# Mutating a two-helix minibinder against CheD

A cysteine sits in a loop of the bacterial protein CheD, just past a glycine-rich stretch that leaves little side-chain bulk between the backbone and an approaching partner. This site on CheD, a probable chemoreceptor glutamine deamidase, is the target for a 70-residue minibinder. Every structure and binding effect described here is computed rather than measured.

Target sequence: MEAVNEKKLPRPGRVRVMVSFAVGVSEYAIKRDPARIITYGLGSCLAIALYSKNNRIGSMAHVMLPVAFDRVDPLKPGKYADTAVSAMLRGMKEKGIRSQDLVAKLAGGAEMFPGSITRRIGARNALSARKTLRFYGIKILSEDIGGDYGRSVEFFLDSGDLQVRTLKGAVIKI

Starting binder: MRPLRRFRRRADDLLEKYFEDLERITERFERRGKDPGSREEVYRNIERMFRRNRRKYLRIKREYERELRR

Modelled complex:
Amino acid sequence: MEAVNEKKLPRPGRVRVMVSFAVGVSEYAIKRDPARIITYGLGSCLAIALYSKNNRIGSMAHVMLPVAFDRVDPLKPGKYADTAVSAMLRGMKEKGIRSQDLVAKLAGGAEMFPGSITRRIGARNALSARKTLRFYGIKILSEDIGGDYGRSVEFFLDSGDLQVRTLKGAVIKI
Amino acid sequence: MRPLRRFRRRADDLLEKYFEDLERITERFERRGKDPGSREEVYRNIERMFRRNRRKYLRIKREYERELRR
Repeated sequence: MEAVNEKKLPRPGRVRVMVSFAVGVSEYAIKRDPARIITYGLGSCLAIALYSKNNRIGSMAHVMLPVAFDRVDPLKPGKYADTAVSAMLRGMKEKGIRSQDLVAKLAGGAEMFPGSITRRIGARNALSARKTLRFYGIKILSEDIGGDYGRSVEFFLDSGDLQVRTLKGAVIKI
Repeated sequence: MRPLRRFRRRADDLLEKYFEDLERITERFERRGKDPGSREEVYRNIERMFRRNRRKYLRIKREYERELRR
């Protein structure tokens, strides 16, 4: 029985170096170099990436909503910014990585629908992530937030770089 | 208010459909994807999906605004 949204890790030795592991909506993954984590189609959703440089281990979540009011199994912890951070930190702790060993990068949080009923979900996702990361004492090194366009993100675990591709075609590294 | 409730329900349905479509697009290519080149096809399909959903949203919003002008 799966207790969390973490994607199952492939076995070592059968995965080609530099293969990207995809994370879907409301999911998260924790990977160690050599690996990359990719997630597609961030509109108002937010990618939260955590990285330990010394251990070359990282995690990334594709978050839909800013806060969870109730943590009930089978609640998907990756769905909310606050619970996604908590879940990734628990997984990191199980691997011997403490929150003080981590830095963060954020991407996404667009407002795709003008005059929208979304009640600024993109901005609220980013705000919740920042608040939660601050609570845990995790420094945010970089952000690529907002706008009115979609993004896809690839997280490189050898470097901690977060490569952001917009649907307009621009590619930047943060 | 009845028009606002209808608008919100329709927009929520569209958002839910968007997440389902995104999952389907990415799972299909990941299951078939032995080739990193197929990412460009994923990007194009996602862009098309965003454009389609924005168009539907604007239609729903326009209908709501029309109902308010009665």

All mutations are in the binder. Each candidate is built from and compared with the current lead, initially the starting design.

## p.Arg8Asp + p.Glu30Met + p.Glu47Arg

Q: What comes of changing three charged residues?

A: The candidate scores far above the starting design and becomes the current lead. In helix 1, Arg8 only grazes the target, whereas Asp8 hydrogen-bonds to the target's Ser116 and forms a salt bridge with its Arg119. Met30 keeps the contact with target Ala22, and Arg47 in helix 2 still just brushes target Leu167. Placing an acid beside an arginine plausibly helps, though the three mutations share the credit.

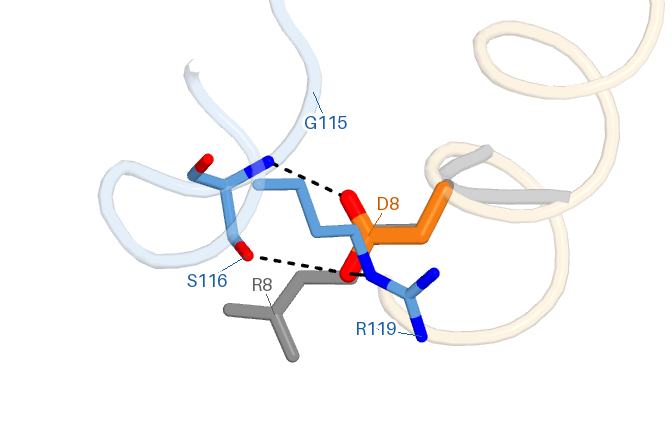
Close-up of p.Arg8Asp near target Ser116 and Arg119, with the old binder overlaid on the new pose, the old side chain gray, the new one orange and target residues blue. Dashes in these pictures mark polar contacts in a single prediction; the discussion ignores those that don't recur across predictions.

## p.Phe7Tyr + p.Asn53Leu + p.Tyr57Ser

Q: How do substitutions in both helices fare?

A: They score far below the current lead. In helix 2, Ser57 bonds to the backbone of target Met112 but gives up tyrosine's contacts with target Pro114. Leu53 adds contact with that same methionine, and Tyr7 bonds to the proline's backbone. Meanwhile, binder Asp8 loses its hold on target Ser116 and Arg119, which may outweigh the gains.

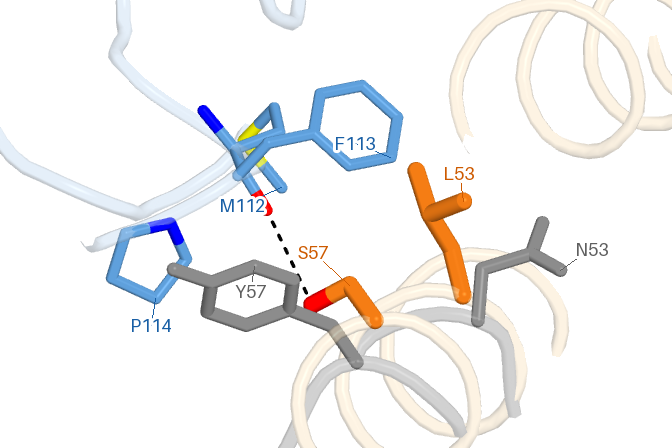
Close-up of p.Tyr57Ser and p.Asn53Leu with target Met112, Phe113 and Pro114.

## p.Arg39Glu + p.Ile46Val + p.Arg54Gly

Q: What follows from these three changes to helix 2?

A: The set is expected to reduce affinity sharply, and no reliable complex emerges. In the current lead, Arg39 pairs with target Glu154, Ile46 touches target Gly41 and Leu167, and Arg54 binds target Asp148 and the Met112 backbone. Glycine cannot replace those last bonds and may also loosen the helix.

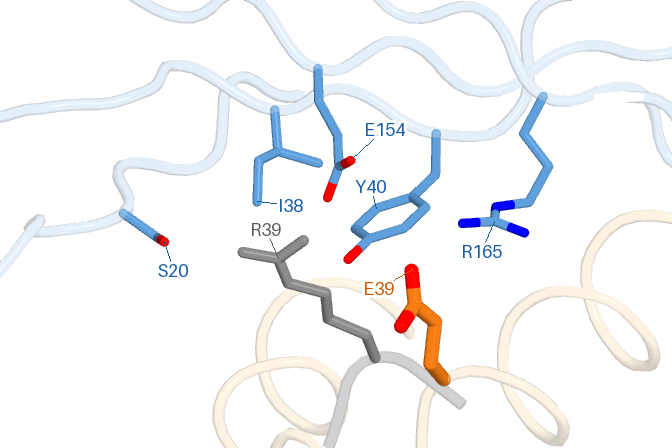
Close-up of p.Arg39Glu with target Ser20, Ile38 and Glu154.

## p.Ala11Trp + p.Met30Gln + p.Tyr43Leu

Q: What if one aromatic ring is added and another removed?

A: This candidate scores far below the current lead, with its placement unresolved. Ala11 in helix 1 lies just off the target's Phe113–Gly115 loop, where tryptophan may not fit. The set also replaces Met30 beside target Ala22, and Tyr43, which rests against target Tyr40, Ser152 and Arg165.

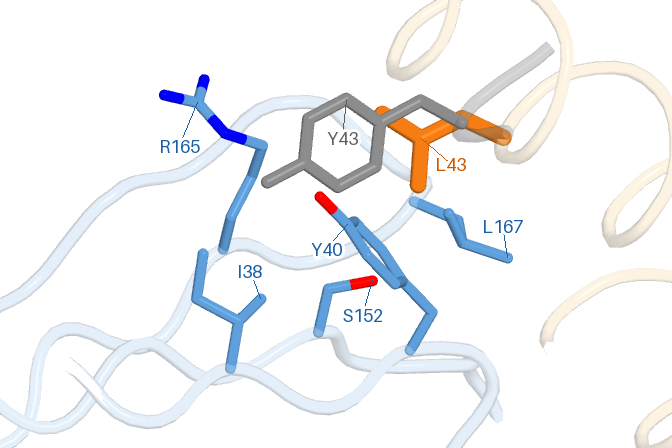
Close-up of p.Tyr43Leu with target Tyr40, Ser152 and Arg165.

## p.Phe19Leu + p.Glu27Asp + p.Arg39Glu

Q: How do two shorter side chains combine with a charge reversal?

A: They are expected to reduce affinity greatly, leaving the binding mode uncertain. Phe19 in helix 1 covers target Cys45 and Met64, and leucine offers less surface for that job. Binder Glu27 has no lasting target contact, while Arg39 again gives up its partner, target Glu154.

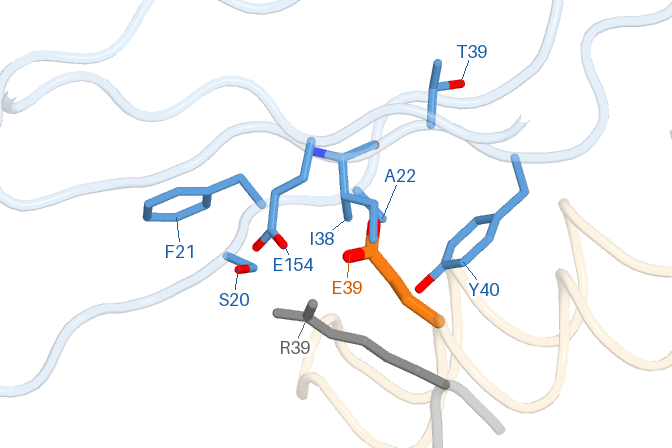
Close-up of p.Arg39Glu with target Ser20, Ile38 and Glu154, the variant overlaid on the earlier pose.

## p.Ala11Ser + p.Leu15Gln + p.Arg39Glu + p.Tyr43Arg

Q: What do four polar replacements bring?

A: The candidate scores above the current lead and takes its place. Gln15 keeps leucine's contact with target Ile121 and adds a hydrogen bond to target Ser44, while Ser11 stays marginal. Target Arg36, previously close to the like-charged Arg39, now forms a salt bridge with Glu39. Arg43 loses tyrosine's packing and sits near target Arg165, an apparent cost. Glu39 is thus workable here, so it need not explain the earlier setbacks.

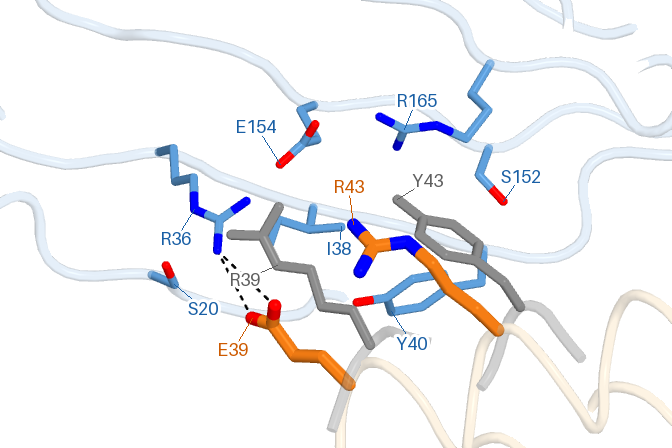
Close-up of p.Arg39Glu and p.Tyr43Arg with target Arg36, Tyr40, Glu154 and Arg165.

## p.Thr26Ser + p.Phe29Trp + p.Lys34Ala

Q: What happens when the end of helix 1 and the following loop change?

A: These mutations are expected to enhance affinity, and all carry forward in the current lead. Phe29 reaches only target Ala22, but the larger Trp29 also spans Ile38 and Tyr40 on that strand surface. Ser26 hydrogen-bonds to the backbone of target Val25, which threonine only skims. Ala34, like the lysine before it, stays peripheral. Broader packing and the new bond could both contribute.

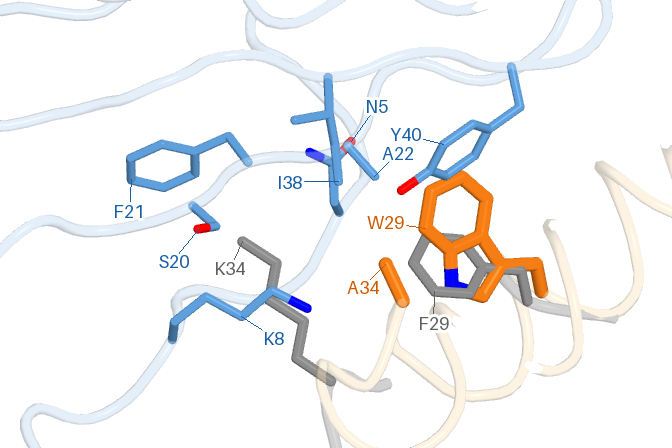
Close-up of p.Phe29Trp and p.Lys34Ala with target Ala22, Ile38 and Tyr40.

## p.Phe7Leu + p.Asp12Arg + p.Trp29Phe + p.Pro36Met

Q: Where does this four-way change land?

A: It scores far below the current lead. Phe29 retreats to target Ala22 alone, Leu7 loses contact with target Gly115, and Arg12 forfeits aspartate's salt bridge to target Arg119. Binder position 36 stays off the interface. Hydrogen bonds from binder Gln15 and Tyr18 also disappear, suggesting a wider disturbance along helix 1.

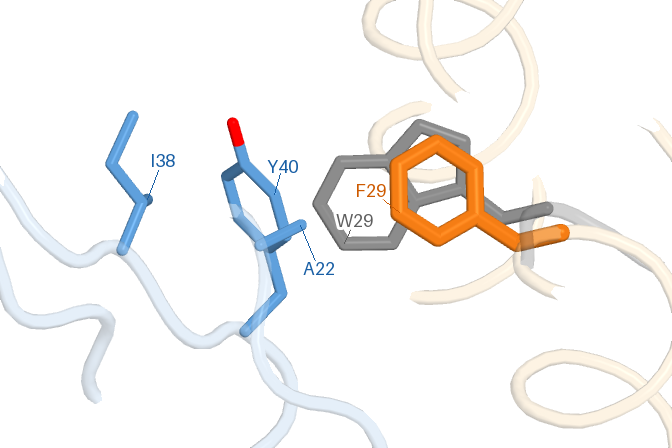
Close-up of p.Trp29Phe with target Ala22, Ile38 and Tyr40.

## p.Asp12Leu + p.Tyr18Phe + p.Phe19Leu + p.Glu39Lys

Q: What is the effect of a less polar helix 1 and a lysine in helix 2?

A: A large drop in affinity is predicted. Without its hydroxyl, Phe18 cannot make tyrosine's bonds to the backbone of target Gly41 and Gly43. Leu12 touches target Ile121 but cannot pair with Arg119, and Lys39 loses the links to target Arg36 and Tyr40. Leu19 keeps target Met64 and gains Cys45, but leaves Leu65 and Ile121. The added hydrophobic contacts seem not to repay the polar losses.

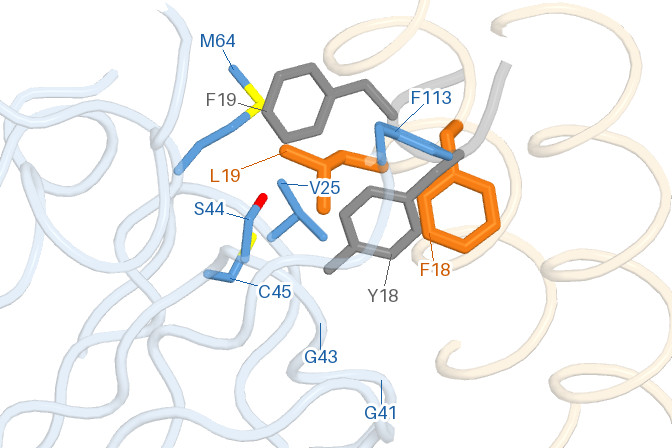
Close-up of p.Phe19Leu and p.Tyr18Phe with target Gly41, Gly43, Cys45 and Met64.

## p.Glu27Arg + p.Ile46Val + p.Leu58Arg

Q: How does the design respond to two arginines and a valine?

A: It scores about level with the current lead, which stays. Binder positions 27 and 58 have no persistent target contact before or after. Val46 touches target Gly41 just as isoleucine does, so the shorter side chain appears sufficient in this setting.

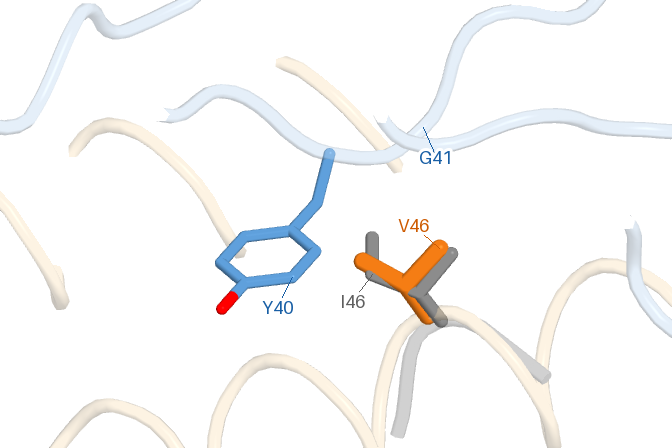
Close-up of p.Ile46Val with target Tyr40 and Gly41.

## p.Tyr18Leu + p.Leu22Gly + p.Arg54Glu

Q: What comes of changing mid-helix 1 along with a charge in helix 2?

A: The candidate scores far below the current lead and cannot be placed with confidence. Leu18 lacks the hydroxyl for the target's glycine backbones, and Gly22 has no side chain to lay against target Val25. Glu54 would face target Asp148 with a like charge. Any of these could be responsible.

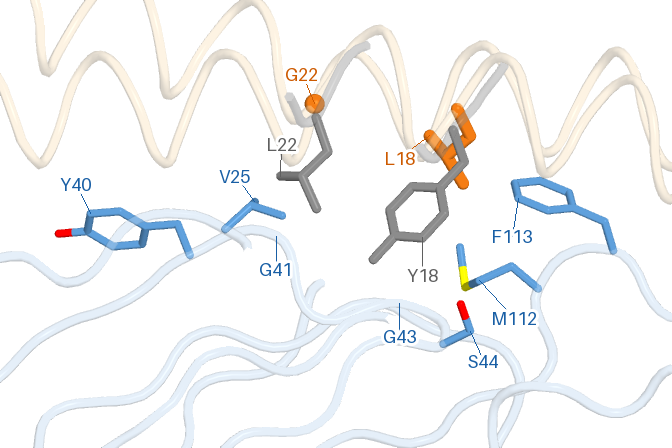
Close-up of p.Tyr18Leu and p.Leu22Gly with target Val25, Gly41 and Gly43, the variant overlaid on the earlier pose.

## p.Phe7Leu + p.Ile46Gln + p.Arg54Lys

Q: How does swapping one base for another fare alongside two further mutations?

A: Together they are expected to reduce affinity steeply, and no dependable structure results. Lys54 keeps the charge but may not bridge target Asp148 and the Met112 backbone as arginine does. Gln46 brings a polar group to a hydrophobic contact at target Gly41, and Leu7 removes the ring beside target Gly115.

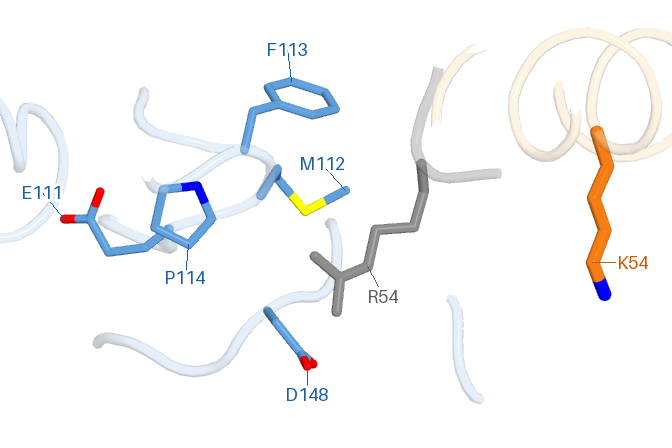
Close-up of p.Arg54Lys with target Met112 and Asp148, the variant overlaid on the earlier pose.

## p.Phe7Tyr + p.Glu23Arg + p.Glu39Asp

Q: What do an added hydroxyl, a charge reversal and a shorter acid do?

A: They score far below the current lead, with an uncertain pose. Asp39 may be too short to reach both Arg36 and Tyr40 on the target. In helix 1, the mutations alter the side chains next to target Gly115 and Met64. The contacts do not single out a cause.

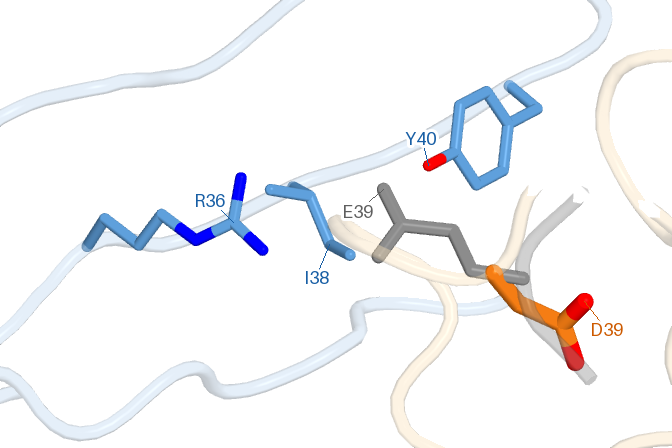
Close-up of p.Glu39Asp with target Arg36 and Tyr40, the variant overlaid on the earlier pose.

## p.Ser11Asn + p.Leu22Ile + p.Ser26Ala

Q: What follows from three modest changes along helix 1?

A: Predicted affinity falls a long way, and the binder finds no convincing position. Ala26 cannot hydrogen-bond to target Val25. Ile22 branches closer to the backbone than leucine, which may spoil the fit against target Val25 and Gly41. Asn11 adds bulk beside the target's Phe113 loop.

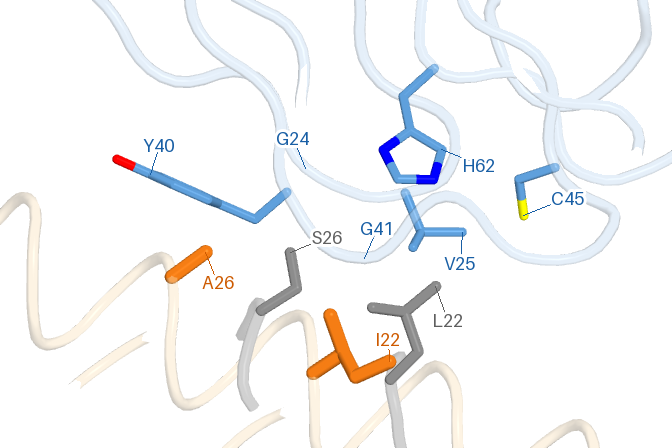
Close-up of p.Leu22Ile and p.Ser26Ala with target Val25 and Gly41.

## p.Leu14Phe + p.Phe19Ile + p.Glu39Pro

Q: How do two hydrophobic swaps and a proline compare?

A: This set scores far below the current lead, without a trustworthy model of the complex. Phe14 enlarges a side chain already touching target Phe113, while Ile19 removes the ring that spans target Met64, Leu65 and Ile121. Pro39 cannot pair with target Arg36 and may distort helix 2.

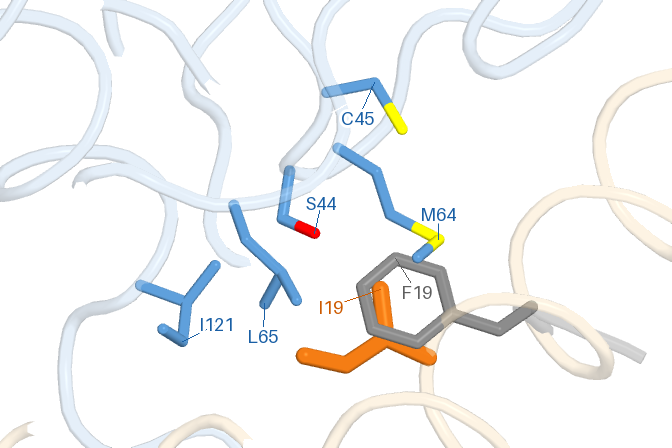
Close-up of p.Phe19Ile with target Met64, Leu65 and Ile121.

## p.Phe7Arg + p.Phe19Leu + p.Leu22Val

Q: What if three hydrophobic residues of helix 1 change together?

A: They are expected to reduce affinity heavily, and the arrangement is left in doubt. Leu19 and Val22 offer less bulk to target Met64 and Val25, respectively. Arg7 puts a charge where a ring meets target Gly115. Lost packing is a plausible explanation.

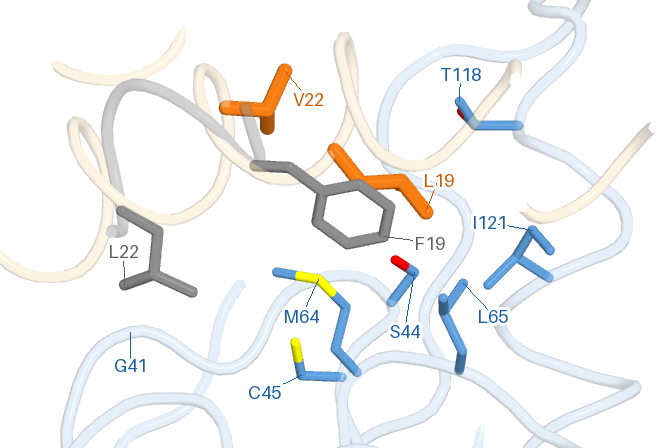
Close-up of p.Phe19Leu and p.Leu22Val with target Gly41, Met64 and Ile121, the variant overlaid on the earlier pose.

## p.Gln15Tyr + p.Gly33Asp + p.Pro36Ala + p.Phe50Gln

Q: What happens when helix 1 gains a ring and helix 2 loses one?

A: The candidate scores far below the current lead and adopts a different pose. Tyr15 keeps the bond to target Ser44 and adds contact with Met64 and Thr118, while binder positions 33 and 36 remain off the interface. Phe50 nestles among target Gly41, Gly43, Met112, Gly150 and Leu167, but Gln50 holds none of them. Vacating that patch probably drives the shift.

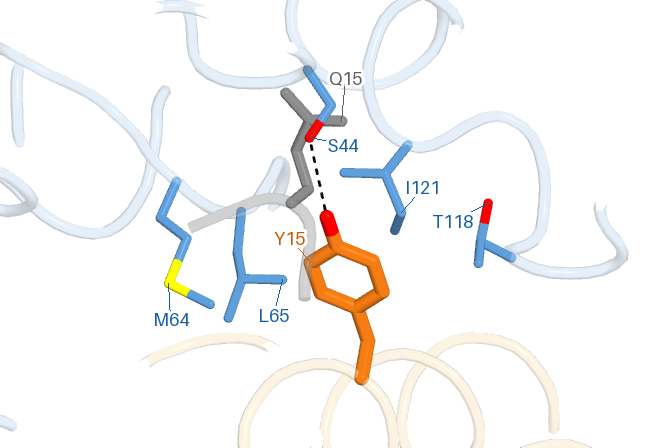
Close-up of p.Gln15Tyr with target Ser44, Met64, Thr118 and Ile121, the old binder overlaid on the new pose.

## The resulting design

The best design is the one completed by p.Thr26Ser + p.Phe29Trp + p.Lys34Ala. It scores far above the start, and its interface is predicted with confidence.

Final binder: MRPLRRFDRRSDDLQEKYFEDLERISERWMRRGADPGSEEEVRRNIRRMFRRNRRKYLRIKREYERELRR

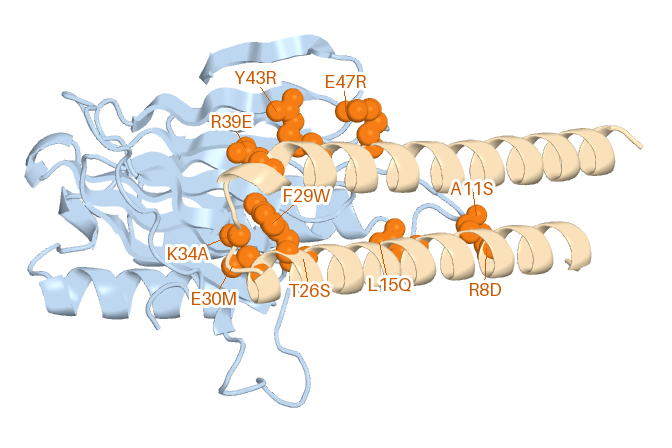
The final complex, with the target pale blue, the binder pale orange and side chains that differ from the start as orange spheres.

## What CheD wants from a binder

Because the mutations come in groups, each single-position preference is an inference. The predictions favor aromatic binder residues at the center: Phe50 over the target's glycine-rich patch, Tyr18 bonding to the Gly41 and Gly43 backbone, and Phe19 against Met64, Leu65 and Ile121. Binder Leu22 and Trp29 cover the target's strands, while Phe7 and Tyr57 lie along its Phe113–Gly115 loop.

Around that core, they favor matched polar groups. The binder's Asp8 meets target Ser116, Asp12 meets Arg119, Gln15 meets Ser44, Ser26 meets the Val25 backbone, Glu39 meets Arg36, and Arg54 meets Asp148.

Binder positions 27 and 58 appear tolerant, and position 46 can take valine. The predictions argue against shrinking the aromatic anchors, reshaping Leu22, removing the hydroxyls at positions 18 and 26, or reversing the final design's paired charges.